# Design review: a minibinder against 50S ribosomal protein L30e

The target was 50S ribosomal protein L30e.

Target sequence: MKLEEAVNKGKVIFGKREVERALRRGEVEEVIVAKNCPAELREEIESLAKDFKIKVREFPGDNEELGIKCKRQHLISIVAIVKGNED

Starting binder sequence: SLEITRKFNDNISLSVFLEKSLKKERIIILINILKDGKTVVFEAGMGKDDDDEDLDELVKEVKIIIEHYLGEKVDREKLHKVLKELIDEIKAQ

Here is the predicted structure of the unmutated complex.
Amino acid sequence: MKLEEAVNKGKVIFGKREVERALRRGEVEEVIVAKNCPAELREEIESLAKDFKIKVREFPGDNEELGIKCKRQHLISIVAIVKGNED
Amino acid sequence: SLEITRKFNDNISLSVFLEKSLKKERIIILINILKDGKTVVFEAGMGKDDDDEDLDELVKEVKIIIEHYLGEKVDREKLHKVLKELIDEIKAQ
């Protein structure tokens, strides 16, 4: 699922802590990080995602641009697209 | 939804509110940082039912964000206290 579609469907989770919790629960389809995500946060999320075989990709913009893409008025460094089916 | 804000220091304030997403209530934490005359806002979150260990992980995340952006050390115990107070207060709503 593309990020824009996931945002429109409300199938996104923001923040390292929330994304890690979702990874451990098997709820994550993909993780996306901003170009300027702090290295320590990025490395920790990448390590955990690898353990669960979840792809982490870099958004082609900074956390301000990623926030705009997610329709948030805040800086977003880490976002996850959650697995889902329509109810 | 109600938003509760608390000043951490002259350059940082923390805000929390509840948000329903994915069939669960989540606590959204906004980190408002003043740097070079400009205010930016970072977002973090935790689940409403998260425990003390989960709070420790949130505190670590928020500390890393602030220190990375400002280049200044943040007192972890003070940050934990302020976040805990905000989280307890928003849960009492």

All structures and binding changes described here were predicted by a computational model, not observed in experiments.

## 1. E61→Q

By the model's reckoning, the E61→Q mutant was a weaker binder than the starting design, which remained the current lead. E61, in the binder's helix, had hydrogen-bonded to the backbone of target K16 and R17 and rested against target K16 and L41. The mutant could not be placed reliably, so its contacts were unknown. Neutral glutamine may have suited that backbone site less well than a carboxylate.

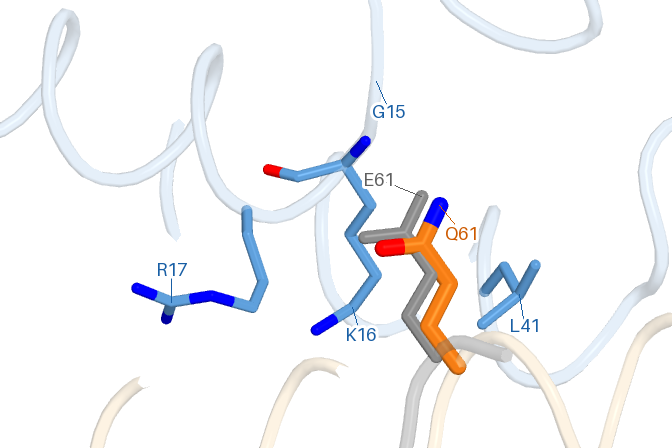
E61→Q, with the old side chain in gray, the new one in orange, and target G15, K16, R17 and L41 in blue. In every panel, a dashed line is a polar contact in that particular model; the text counts only contacts that most of the models share.

## 2. G47→N

The next substitution, G47→N, was predicted to hurt binding and was dropped. G47, in the binder's fourth strand, had made a backbone hydrogen bond to target E18. With asparagine the model found no dependable binding arrangement, leaving crowding by the larger side chain as only a possible cause.

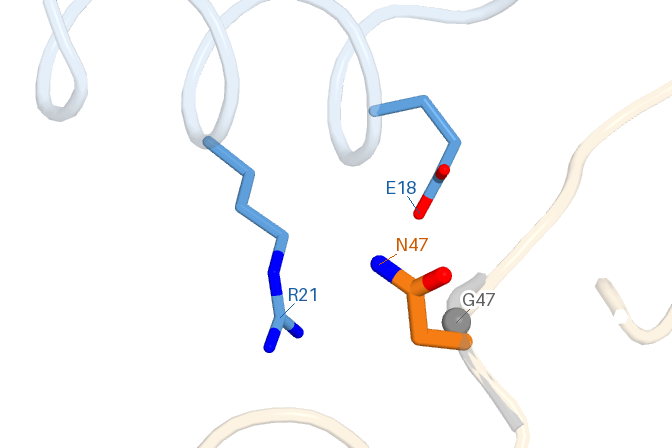
Binder G47→N beside target E18 and R21.

## 3. G47→A

In the G47→A mutant, the modelled interaction was roughly preserved, and the current lead stood. Alanine kept the backbone hydrogen bond to target E18, and binder M46 gained one to the same residue. The position apparently had room for a methyl group, though asparagine had fared worse.

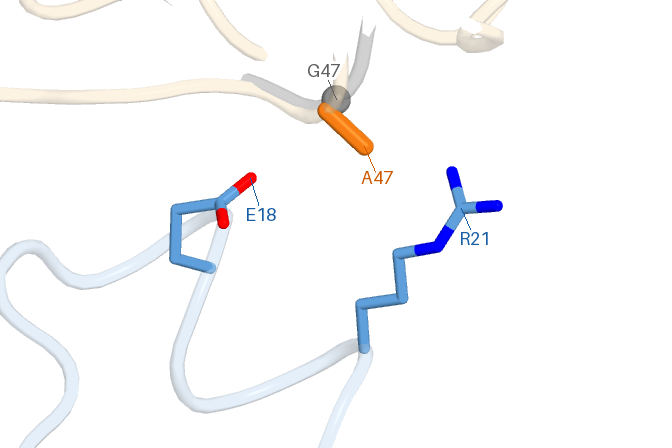
Binder G47→A beside target E18 and R21.

## 4. V41→T

According to the model, V41→T likely enhanced binding, and the mutant became the current lead. Like valine, threonine in the fourth strand lay against target H74 and paired backbone to backbone with target L75. It added a hydroxyl while keeping a branched shape that suits strands, but the unchanged contacts did not explain the gain.

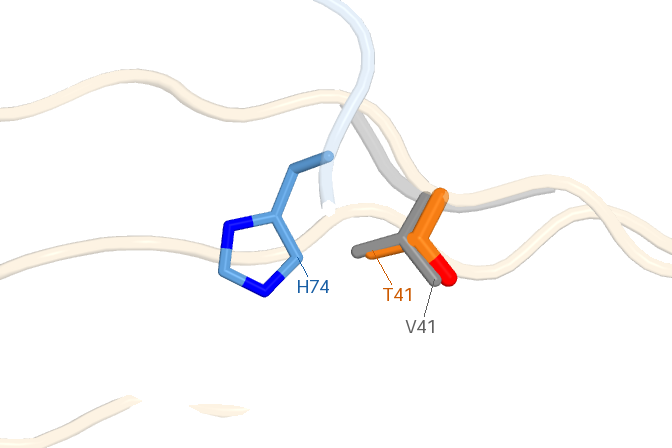
Binder V41→T with target H74.

## 5. R26→H

The model rated R26→H a far stronger binder than the current lead, and it was carried forward. In the third strand, arginine's salt bridge to target E18 gave way to a hydrogen bond from histidine. A shorter, largely neutral side chain may have served E18 without adding positive charge near target R17 and R21. The gain came even though binder K24 now sat near the like-charged target R21.

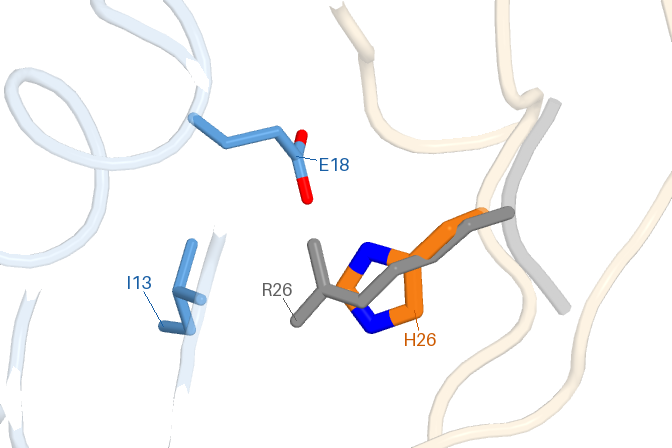
Binder R26→H with target I13 and E18.

## 6. D50→W

As for D50→W, it badly hurt predicted binding and was discarded. The loop aspartate had formed salt bridges with target R17 and R21, despite lying near the acidic target E18. Tryptophan made no lasting contact, and binder L22 lost its packing against target I13. A bulky neutral ring was probably a poor exchange for an acid facing arginines.

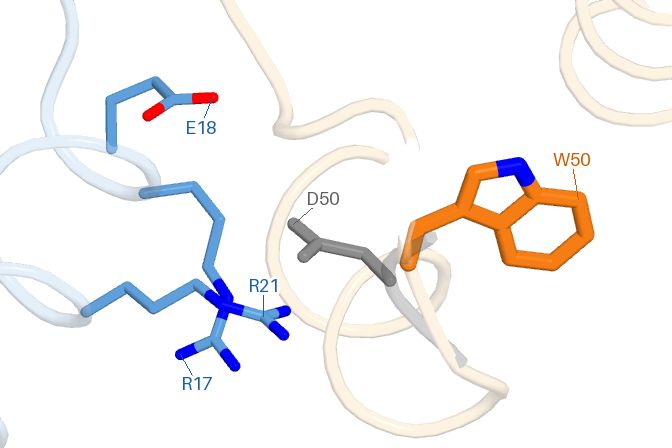
Binder D50→W with target R17, E18 and R21.

## 7. H68→D

In the H68→D mutant, the computed interaction was strengthened, and the substitution was kept. Both side chains leaned on target P38 from the binder's helix, so the contacts offered no clear reason. Extra negative charge might have suited the generally basic binding surface, although no new salt bridge appeared.

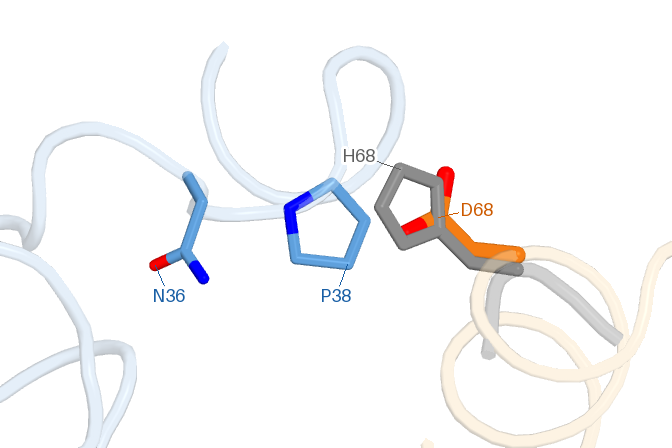
Binder H68→D with target N36 and P38.

## 8. E19→Y

The model indicated that E19→Y likely diminished binding by a large margin, so E19 stayed. This second-strand glutamate had formed a salt bridge with target R72, which tyrosine only grazed. The backbone hydrogen bond from binder M46 to target E18, present in the current lead, also disappeared. Losing the charge pair was the most direct explanation.

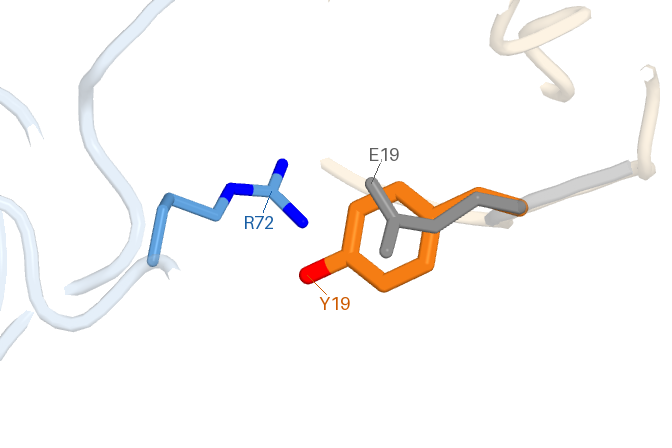
Binder E19→Y with target R72.

## 9. L22→V

By the model's estimate, L22→V gave a far weaker binder than the current lead and was not kept. From its loop, leucine had nestled against target K11, I13 and V82. Valine held no consistent contact, and the backbone bond from binder M46 to target E18 was lost. Being shorter and branched nearer the backbone, valine probably could not reach the patch.

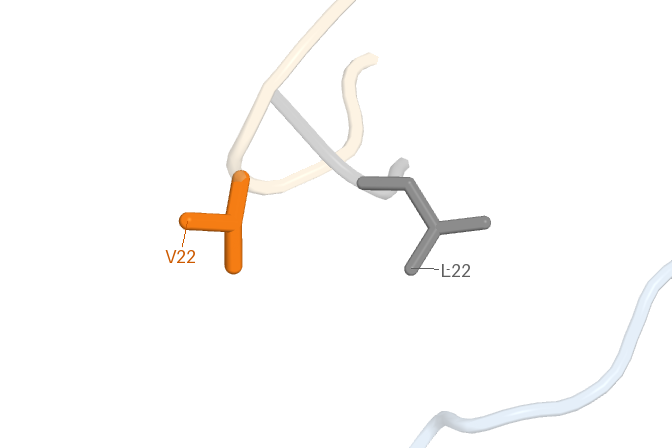
L22→V, with the old binder laid onto the new pose and no target residue close enough to draw.

## 10. E3→K

Next came E3→K, which left predicted binding about the same and was not adopted. Neither residue at this loop position engaged the target steadily, which was presumably why reversing the charge mattered so little.

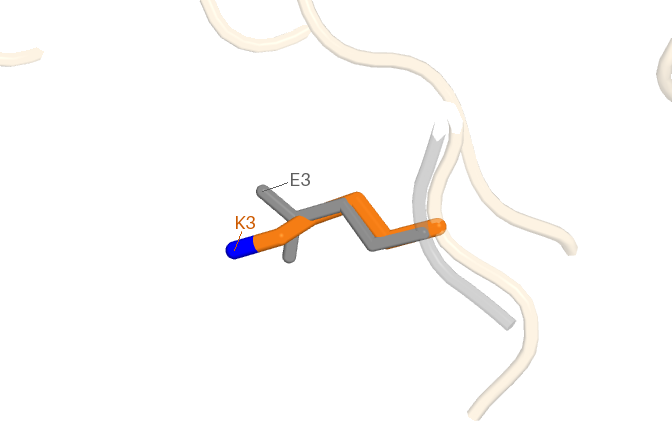
Binder E3→K, with no target residue near enough to show.

## 11. K24→R

With K24→R, the modelled interaction was strengthened, and this mutant became the current lead. Lysine in the third strand had sat near the like-charged target R25. Arginine instead formed a salt bridge with target E18 and lay against target R21. These gains apparently outweighed repulsion from R21 and the loss of both binder D50's salt bridge to R21 and binder M46's backbone bond to E18.

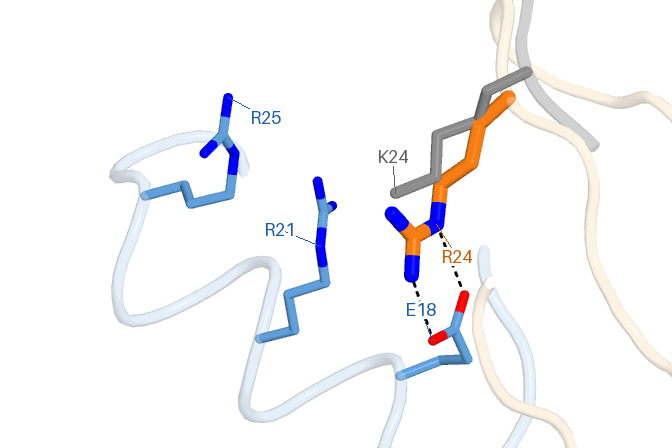
Binder K24→R with target E18, R21 and R25.

## 12. F42→H

From what the model said, F42→H likely enhanced binding, and it was carried forward. Histidine in the fourth strand retained phenylalanine's packing against target L75 and added a hydrogen bond to target S77. A polar ring plausibly suited a spot where a hydrophobic side chain adjoined a serine.

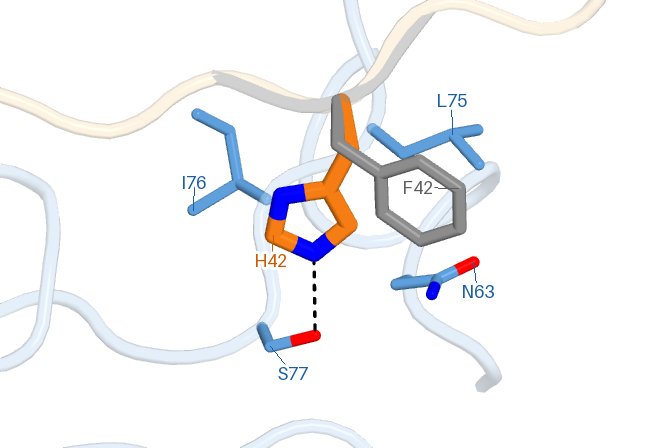
Binder F42→H with target N63, L75, I76 and S77.

## 13. D54→A

The model judged D54→A about as good a binder as the current lead, which was retained. The helix aspartate had packed against target R17 and formed a salt bridge with it, whereas alanine merely brushed it. Binder E43 also lost its packing with target H74, as did binder I64 with target P38. Binder D50 and E57, which also paired with R17, may have made D54 dispensable.

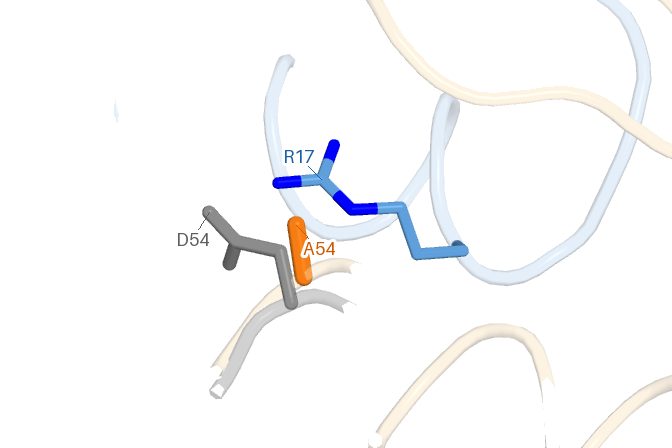
Binder D54→A with target R17.

## 14. I64→Y

As for I64→Y, it made no real difference to computed binding and was set aside. Isoleucine in the helix had touched target P38, E40 and L41; tyrosine gave up P38 but hydrogen-bonded to target E44. Binder E57 lost its salt bridge to target R17, while binder K60 lost its bridge to target E40 and sat near the like-charged target K16. Gains and losses may have cancelled.

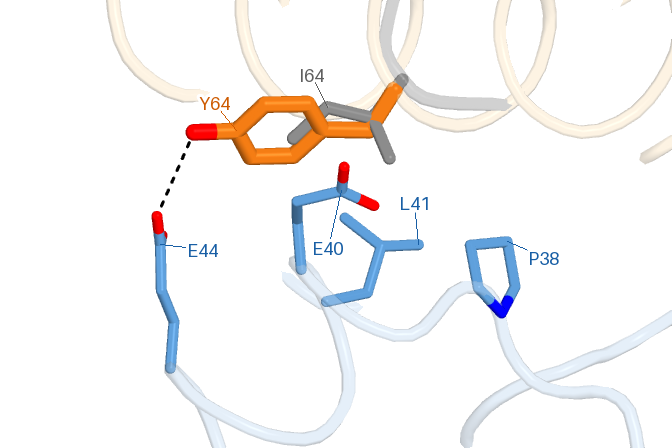
Binder I64→Y with target P38, E40, L41 and E44.

## 15. L22→Q

In the L22→Q mutant, the predicted interaction was essentially preserved, and leucine stayed. Glutamine still met target V82 and exchanged packing with target K11 and I13 for a hydrogen bond to the backbone of target G10. Binder E43 no longer packed against target H74. Set beside the valine result, this suggested that reach mattered more here than hydrophobicity.

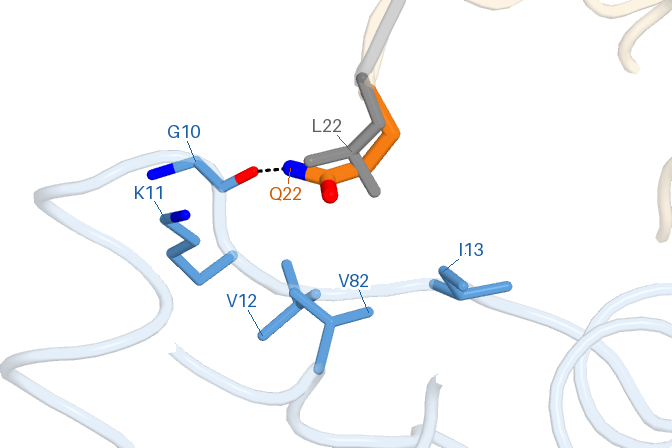
Binder L22→Q with target G10, K11, V12, I13 and V82.

## 16. M46→Y

The model suggested that M46→Y likely had little effect on binding, and the current lead was unchanged. Methionine in the fourth strand had only skimmed target R17 and E18. Tyrosine settled against R17, but binder E57 lost its salt bridge to that arginine, perhaps offsetting the benefit.

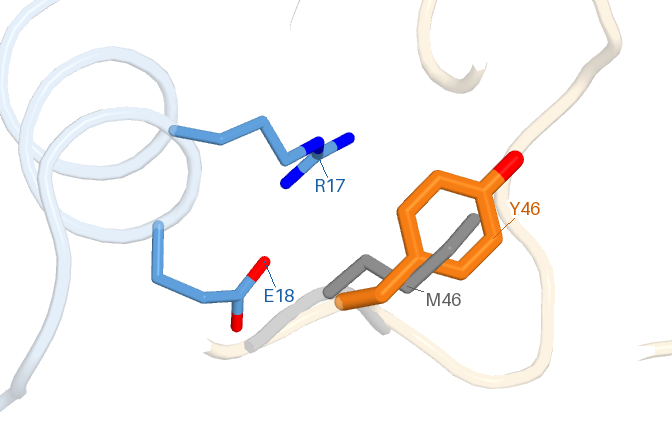
Binder M46→Y with target R17 and E18.

## The best design and what the target wanted

The best design combined V41→T, R26→H, H68→D, K24→R and F42→H. It was predicted to bind far better than the starting design, with a confidently modelled interface.

Final binder sequence: SLEITRKFNDNISLSVFLEKSLKREHIIILINILKDGKTVTHEAGMGKDDDDEDLDELVKEVKIIIEDYLGEKVDREKLHKVLKELIDEIKAQ

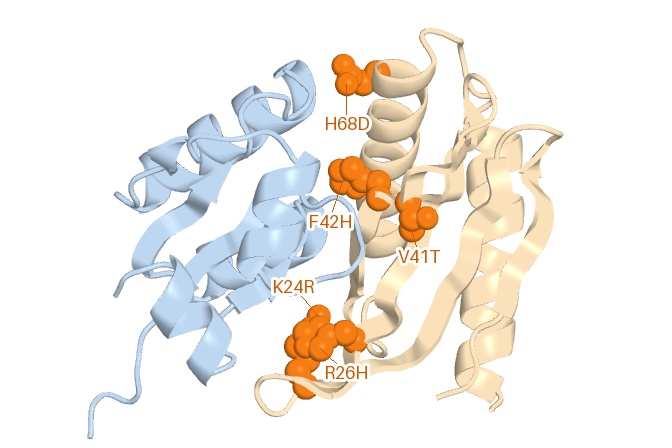
The final complex, with the target in pale blue, the binder in pale orange, and side chains that differ from the start as orange spheres.

The predictions favored a binder strand running along target H74 to S77. Binder T41 and E43 paired with the backbone of target L75, while binder L30 and V40 supplied hydrophobic packing and H42 added a hydrogen-bonding ring. They also favored well-placed acids: binder E19 and E43 at target R72, D50 at target R17, and E61 at the backbone of target K16 and R17. Binder L30, V40 and E43 were never varied, so their roles rested on contacts alone.

Around target E18, the model preferred histidine at binder position 26 and arginine at 24. Position 22 appeared to need enough length to reach target V82, and position 47 a small residue. In the helix, binder I64 and I65 covered target L41, and aspartate was preferred to histidine at 68.

The predictions argued against replacing the acids at binder positions 19 and 50 with aromatic rings, neutralizing 61, shortening 22 to valine, or putting asparagine at 47. Tyrosine at 46 or 64 traded old contacts for new ones without improving predicted binding.